# Tuning a nanobody against a CdiI immunity protein

The surface this nanobody covers is mostly helical, with tyrosines and leucines set among acidic and polar side chains and a few loop residues. It belongs to a CdiI immunity protein domain-containing protein from Luteimicrobium, and the sequence may be just one domain of it. All structures and outcomes here are computed predictions, untested by experiment.

Target: METLLYLAETYFHQDWDLNAPTPVGVLEEFSRSETAETVASLRSDVEAILAGDLTEDQLRNLWLRQGRSDWDPTRHGWATFRDWFDSILRALP

Starting nanobody: QVQLVESGGGLVQAGDSLRLSCAASGRLLRYNVIGWFRQALGKEREFVAVIRLFNGGTYYTDSVKGRFTISRDNAKNTVYLQMNSLKPEDTAVYYCARVRGPSRALIGRPSAADYWGQGTQVTVSS

A model of the two together, with the target as the first chain:
């Protein structure tokens, strides 16, 4: 989960929109800015999450508490945290 | 909180090498992005190099590629800038800084830095 927490803390902070105008744009900026190994590590982390049985409350805590993100996807057009993690996977090359 | 102190500046001849150090007080977090910026007299502060402590990834401004190397010594809690083949146009005060994120959209902007060192003077005579 190390790379997911890195994404949450360092790309999706209070000033996340300095990276790009949209959250999906921020994911694209991650892929452009990081090494192929780091991008693959994020894909692996998200795949493990989506294959698992974590509740929405556990996924919320993973992103907002453990990852320390200041950006809540469920207030920005994603119905659930699982939908958000699904979007992350789809945005990766 | 992190406080940054630069050292290693000085007067050198064109073609010489110099190594700058950025010592952090407190522990550098594995997610920090540390950069070097420089400011020549009468000019604005400009980006030189960054290192992403998470994975060691680096990025350089074009004018220093191949001549400067940014690196980290985890044991000493220190980031270095090795400057080779110095030119008079490299003369500046060099600042170590923490950047608010690792993206290319942020790392080239002095306004994206949230903690600055006090600076160290590098003067390269012809």
């Amino acid at each position: 989960m190390e790379t997911l927490l890195y994404l949450a803390e360092t790309y999706f902070h209070q000033d996340w929109d300095l990276n790009a105008p949209t959250p999906v744009g921020v994911l694209e900026e991650f892929s452009r800015s990081e090494t192929a190994e780091t991008v693959a590590s994020l894909r692996s982390d998200v795949e493990a999450i989506l294959a698992g049985d974590l509740t929405e409350d556990q996924l919320r805590n993973l992103w907002l508490r453990q990852g320390r993100s200041d950006w809540d996807p469920t207030r920005h057009g994603w119905a659930t945290f699982r939908d958000w993690f699904d979007s992350i996977l789809r945005a990766l090359p | 909180q992190v406080q940054l102190v630069e050292s290693g500046g000085g007067l050198v001849q064109a073609g010489d090498s110099l190594r700058l150090s950025c010592a952090a007080s407190g522990r550098l977090l594995r997610y920090n992005v540390i950069g070097w910026f420089r400011q020549a007299l009468g000019k604005e502060r400009e980006f030189v190099a960054v290192i992403r402590l998470f994975n060691g990834g680096t990025y350089y401004t074009d004018s220093v590629k191949g001549r400067f190397t940014i690196s980290r010594d985890n044991a000493k809690n220190t980031v270095y800038l090795q400057m080779n083949s110095l030119k008079p146009e490299d003369t500046a005060v060099y600042y170590c800084a923490r950047v608010r994120g690792p993206s290319r959209a942020l790392i080239g902007r002095p306004s994206a830095a949230d903690y600055w060192g006090q600076g160290t003077q590098v003067t390269v005579s012809s």

Numbering runs sequentially along each chain and follows no antibody scheme. Every swap is made in the binder, mostly in its three binding loops, CDR1 to CDR3. Each round builds on the best design so far, called the current lead.

## Round 1: proline in place of Tyr31, tyrosine in place of Ser103

Compared with the starting design, this variant is predicted to bind far worse. Originally, Tyr31 in CDR1 lies against target Leu5, Tyr6, Glu9 and Thr10, while Ser103 in CDR3 touches target Tyr11 and Glu29 and hydrogen-bonds to Asn19. The variant has no reliable modelled pose. Losing a broad ring or crowding a small site could each be responsible, and both swaps are dropped.

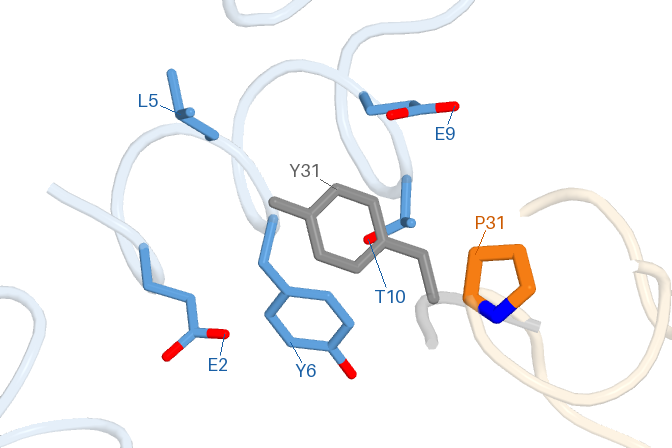
Proline in place of Tyr31, overlaid on the earlier pose near target Leu5, Tyr6, Glu9 and Thr10, with the old side chain gray, the new one orange and target residues blue. In every panel, a dashed line is a polar contact in that particular model; a bond that most other predictions lack is treated as absent in the text.

## Round 2: phenylalanine in place of Val33

This variant is predicted to be a worse binder than the current lead. Val33 in CDR1 makes no stable target contact, yet phenylalanine leaves the pose uncertain. The larger ring may disturb neighboring loops, though the contacts cannot show this. Valine stays.

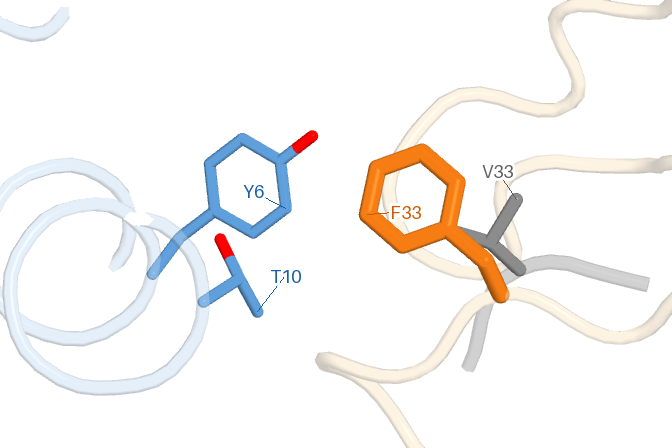
Phenylalanine in place of Val33, with target Tyr6 and Thr10.

## Round 3: lysine in place of Arg52

Taken on its own, this swap appears to favor predicted binding, and it enters the lead. Like arginine, lysine at this CDR2 position hydrogen-bonds to the backbone of target Ser33 and forms a salt bridge with Glu34. Binder Tyr59 gains a bond to the same Ser33 backbone. Lysine's compact charged tip may fit this polar spot more easily.

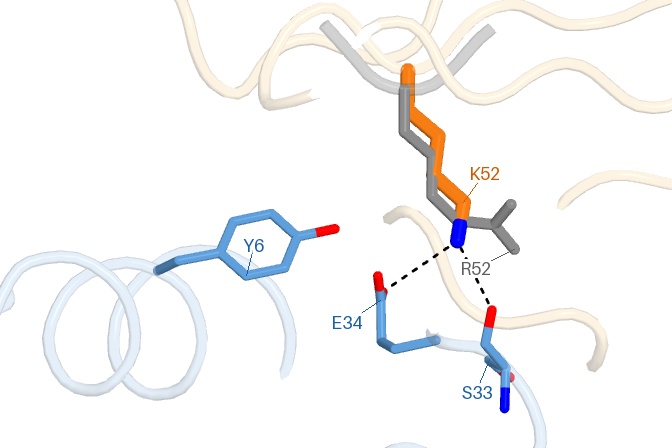
Lysine in place of Arg52, with target Tyr6, Ser33 and Glu34.

## Round 4: phenylalanine in place of Tyr31

Set against the current lead, this variant has better predicted binding and takes over. The ring still lies on target Leu5, Tyr6, Glu9 and Thr10, although binder Tyr59 loses its new bond. Tyrosine's hydroxyl had no evident target partner, so removing it may spare the cost of drawing a polar group out of water.

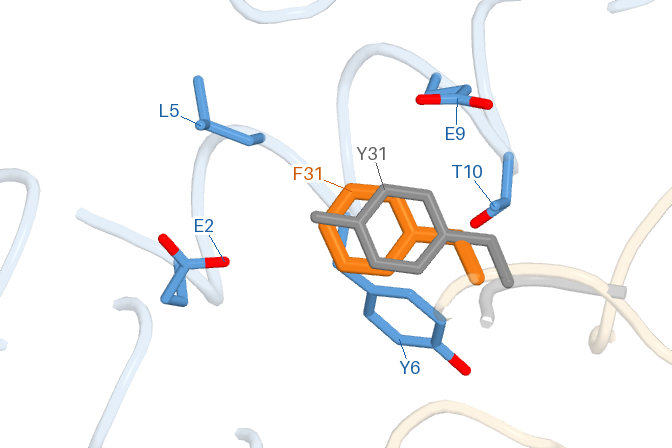
Phenylalanine in place of Tyr31, with target Glu2, Leu5, Tyr6, Glu9 and Thr10.

## Round 5: arginine in place of Leu106

The variant is expected to bind about as well as the current lead. Leucine in CDR3 touches target Leu18, and the longer arginine also reaches Asn19 and Ala20. Binder Lys52 and Asn55 gain contacts with target Glu34, but binder Pro102 loses its packing against target Tyr6 and Thr10. Gains and losses may cancel, and leucine stays.

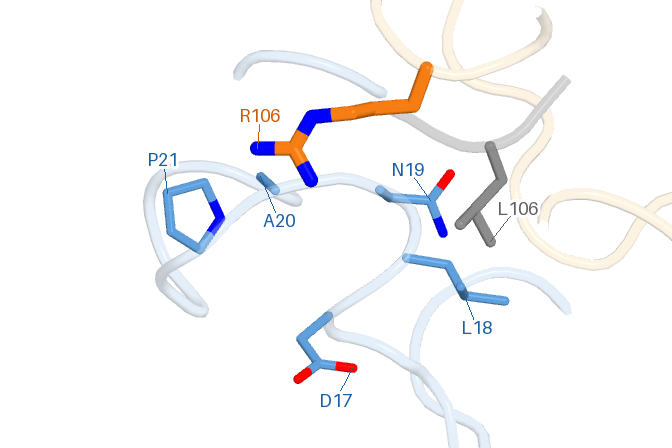
Arginine in place of Leu106 beside target Leu18, Asn19 and Ala20, with the old binder overlaid on the new pose.

## Round 6: isoleucine in place of Phe31

By itself, this swap appears to disfavor modelled binding strongly. Phenylalanine covers target Leu5, Tyr6, Glu9 and Thr10, whereas isoleucine holds no lasting contact. Both are hydrophobic, so shape probably matters: a flat ring can span a helix face that a short, branched chain cannot. Phenylalanine stays.

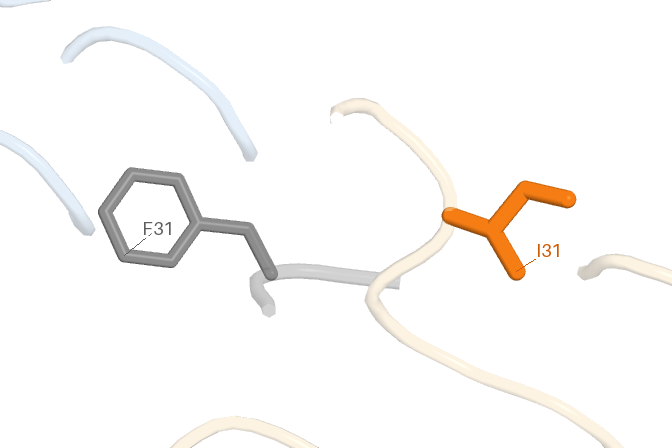
Isoleucine in place of Phe31, with the old binder overlaid on the new pose and no target residue close enough to draw.

## Round 7: threonine in place of Leu29, glutamine in place of Phe54

Measured against the current lead's prediction, this variant is expected to bind far worse. In the lead, Leu29 in CDR1 only grazes target Arg68, while Phe54 in CDR2 rests on target Glu2 and Tyr6. The variant yields no dependable pose. Trading a packed ring for a flexible polar chain is a plausible cause, but the swaps are not separated here. Neither is kept.

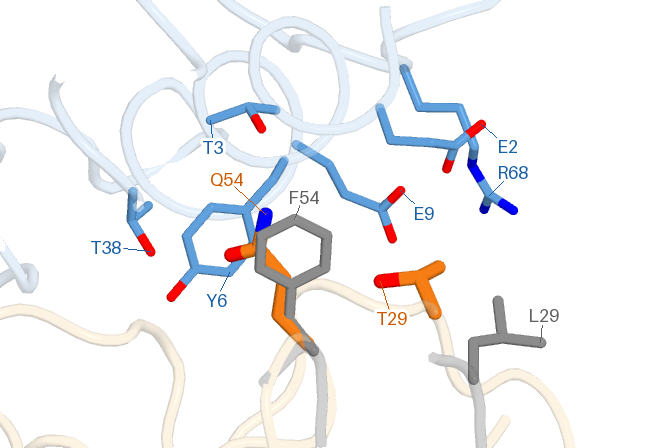
Threonine in place of Leu29 and glutamine in place of Phe54, overlaid on the earlier pose near target Glu2, Tyr6, Glu9 and Arg68.

## Round 8: glutamate in place of Gly101

This variant is predicted to be about as good a binder as the current lead. Glycine in CDR3 brushes target Thr10 and His13, and glutamate adds hydrogen bonds to His13 and Asn19. However, binder Arg100 loses its backbone bond to target His13 and its salt bridge with Asp15. One set of polar contacts seems to replace another, and glycine remains.

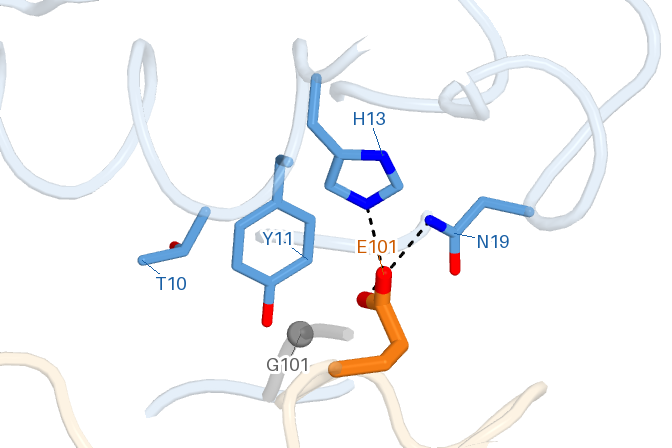
Glutamate in place of Gly101, with target Thr10, Tyr11, His13 and Asn19.

## Round 9: lysine in place of Arg27

On its own, this swap appears neutral for predicted binding. Neither side chain at this CDR1 position engages the target consistently, and the positive charge is conserved. The lead keeps arginine.

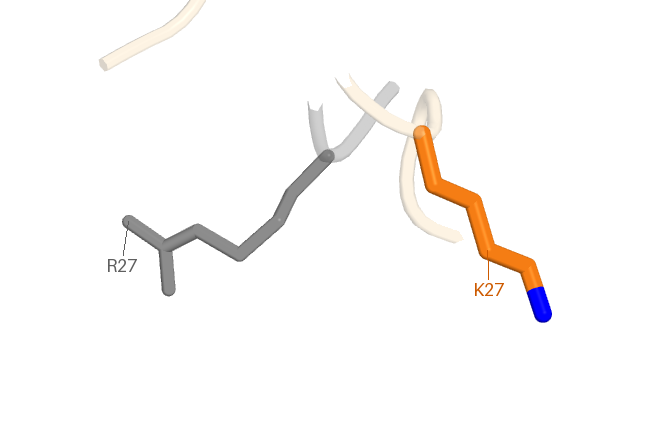
Lysine in place of Arg27, with the old binder overlaid on the new pose and no target residue close enough to draw.

## Round 10: threonine in place of Leu29, phenylalanine in place of Leu106

Compared with the current lead, predicted binding is about equivalent, so neither swap is adopted. Threonine packs against target Glu9 and hydrogen-bonds to it. Phenylalanine extends leucine's contact with target Leu18 to His13 and Asn19, while binder Ala105 loses a backbone bond to target Glu29. Since Thr29 is tolerated here, Gln54 becomes the likelier cause of the loss in round 7.

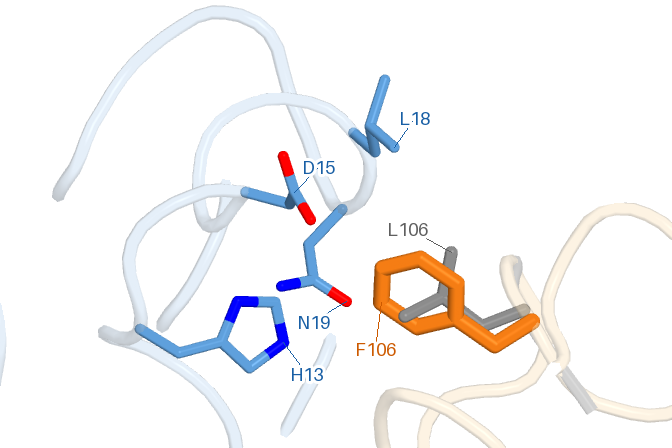
Phenylalanine in place of Leu106, with target His13, Asp15, Leu18 and Asn19.

## Round 11: tyrosine in place of Arg30, isoleucine in place of Phe54

This variant is predicted to be a far worse binder than the current lead. Arg30 in CDR1 forms a salt bridge with target Glu2, which uncharged tyrosine cannot replace. Isoleucine keeps Phe54's contact with target Tyr6 but loses Glu2, and binder Phe31 slips off target Leu5 and Tyr6. The grip on this helix seems to loosen through either swap or both, and the pair is discarded.

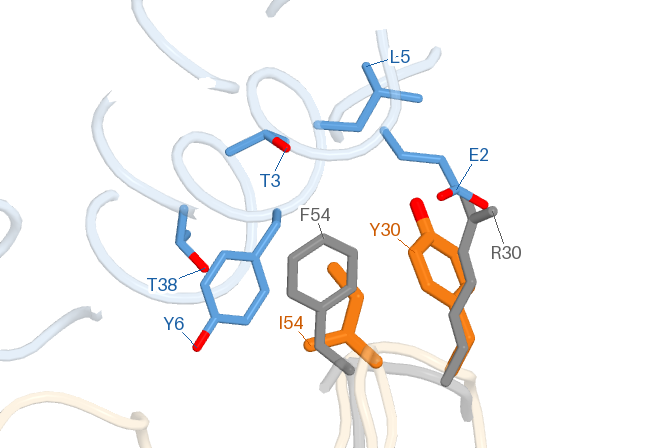
Tyrosine in place of Arg30 and isoleucine in place of Phe54, with target Glu2, Thr3, Leu5, Tyr6 and Thr38.

## Round 12: tyrosine in place of Phe54

Taken alone, this swap appears to leave modelled binding about unchanged. The ring still rests on target Glu2 and Tyr6, and its hydroxyl bonds to Thr3. That bond may merely repay the hydroxyl's lost contact with water. Phenylalanine stays.

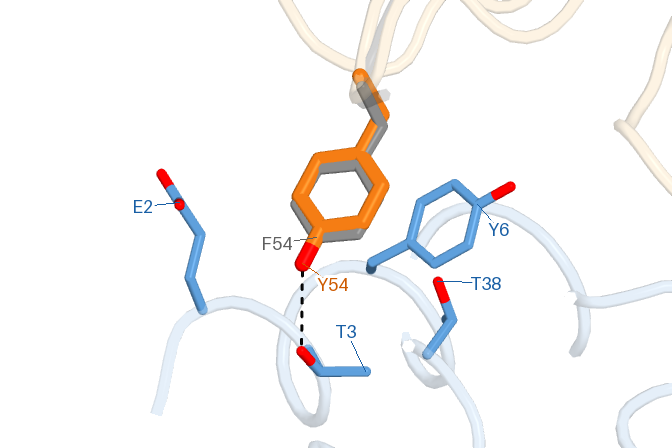
Tyrosine in place of Phe54, with target Glu2, Thr3, Tyr6 and Thr38.

## Round 13: serine in place of Leu29, leucine in place of Ala112

Against the current lead, this variant's predicted binding is better, and both swaps are carried forward. Serine trades a glancing touch on target Arg68 for a hydrogen bond to Glu9. In CDR3, where Ala112 had no regular contact, leucine reaches target Leu18, a good hydrophobic match. Binder Arg100 also packs against target His13. Neither swap can be credited alone, and threonine's similar bond to Glu9 came with no net gain in round 10.

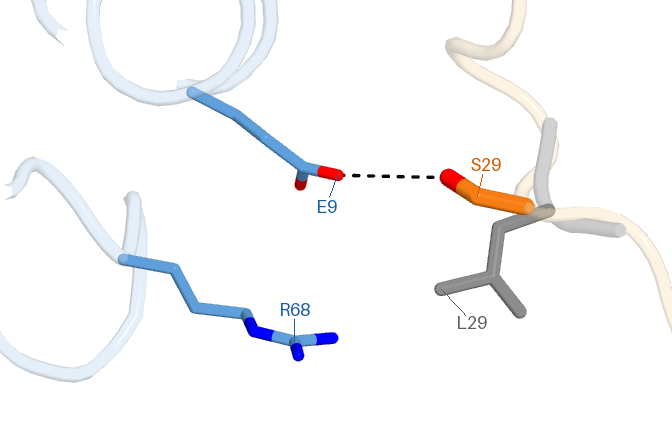
Serine in place of Leu29, with target Glu9 and Arg68.

## Round 14: valine in place of Pro110

The variant is expected to bind about as well as the current lead. Neither residue at this CDR3 position keeps contact with the target. Binder Arg30 and Asn55 gain contacts with target Glu2 and Glu34, respectively, while binder Ser29 loses its bond to target Glu9. The shifts seem to balance, and proline remains.

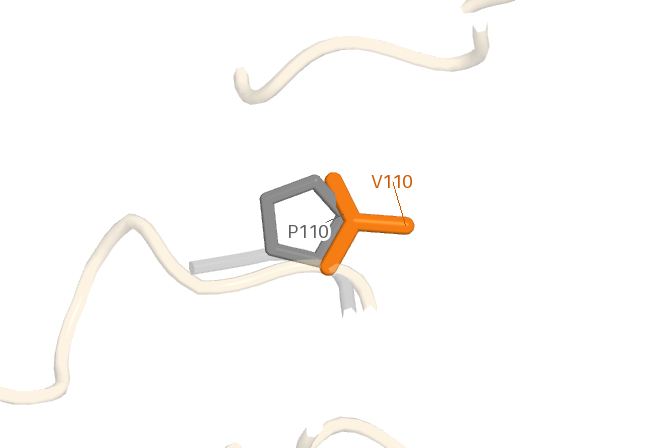
Valine in place of Pro110, with no target residue close enough to draw.

## Round 15: valine in place of Ser103

By itself, this swap appears to disfavor predicted binding sharply. Serine fits against target Tyr11 and Glu29 and bonds to Asn19, but valine sustains none of these contacts. Binder Lys52 and Asn55 also lose their bonds to target Ser33 and Thr38. The site probably needs a small polar side chain, which would also fit the loss with tyrosine in round 1. Serine stays.

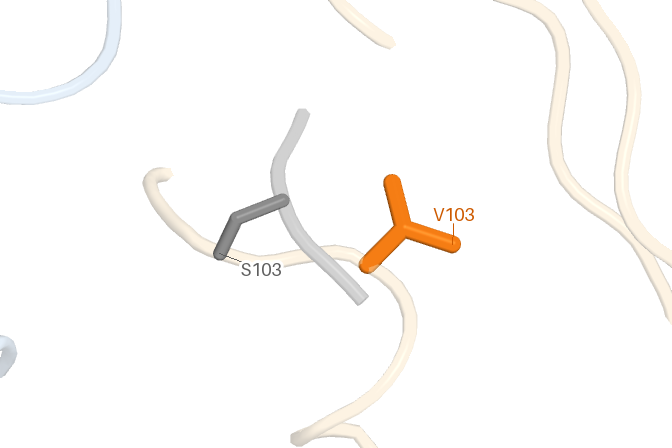
Valine in place of Ser103, with the old binder overlaid on the new pose and no target residue close enough to draw.

## Round 16: threonine in place of Gly108

Compared with the current lead, this variant is predicted to bind worse. Neither residue at this CDR3 position holds onto the target, but binder Arg27 and Arg104 now approach target Arg68 and Arg32, respectively. Threonine may restrict a backbone that glycine leaves flexible, shifting the binder so that like charges meet. Glycine is retained.

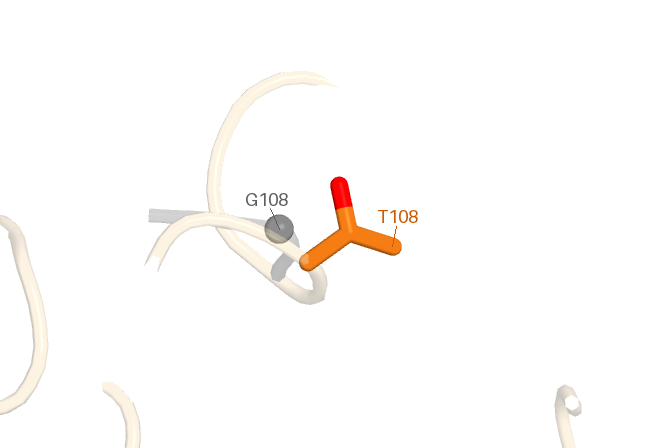
Threonine in place of Gly108, with no target residue close enough to draw.

## The resulting design

The best design is the lead from round 13, carrying Ser29, Phe31, Lys52 and Leu112. It is predicted to bind far better than the starting nanobody, with a confidently modelled interface.

Final nanobody: QVQLVESGGGLVQAGDSLRLSCAASGRLSRFNVIGWFRQALGKEREFVAVIKLFNGGTYYTDSVKGRFTISRDNAKNTVYLQMNSLKPEDTAVYYCARVRGPSRALIGRPSLADYWGQGTQVTVSS

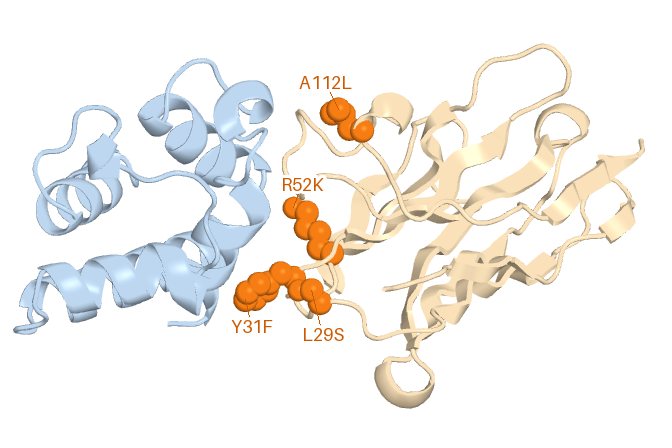
The final complex, with the target pale blue, the binder pale orange and the side chains changed from the start as orange spheres.

## What this target wants from a binder

The predictions favor aromatic rings on the target's first helix, around Tyr6: phenylalanine at binder position 31, and phenylalanine or tyrosine at 54. Positive side chains meet the target's acids, with binder Arg30 at Glu2, Arg100 at Asp15 and position 52, preferably lysine, at Glu34.

In CDR3, the predictions favor small, polar Ser103 beside target Tyr11, Asn19 and Glu29, with binder Pro102 packed against target Tyr6, Thr10 and Tyr11. Binder Leu112 on target Leu18 and binder Ser29 at target Glu9 are favored as a pair, while position 106 tolerates varied large side chains.

The modelled results argue against giving up either ring, enlarging binder Val33, Ser103 or Gly108, or bringing positive charges near target Arg32 and Arg68. They favor preserving the existing fit, since extra contacts often bring no predicted gain when others are lost.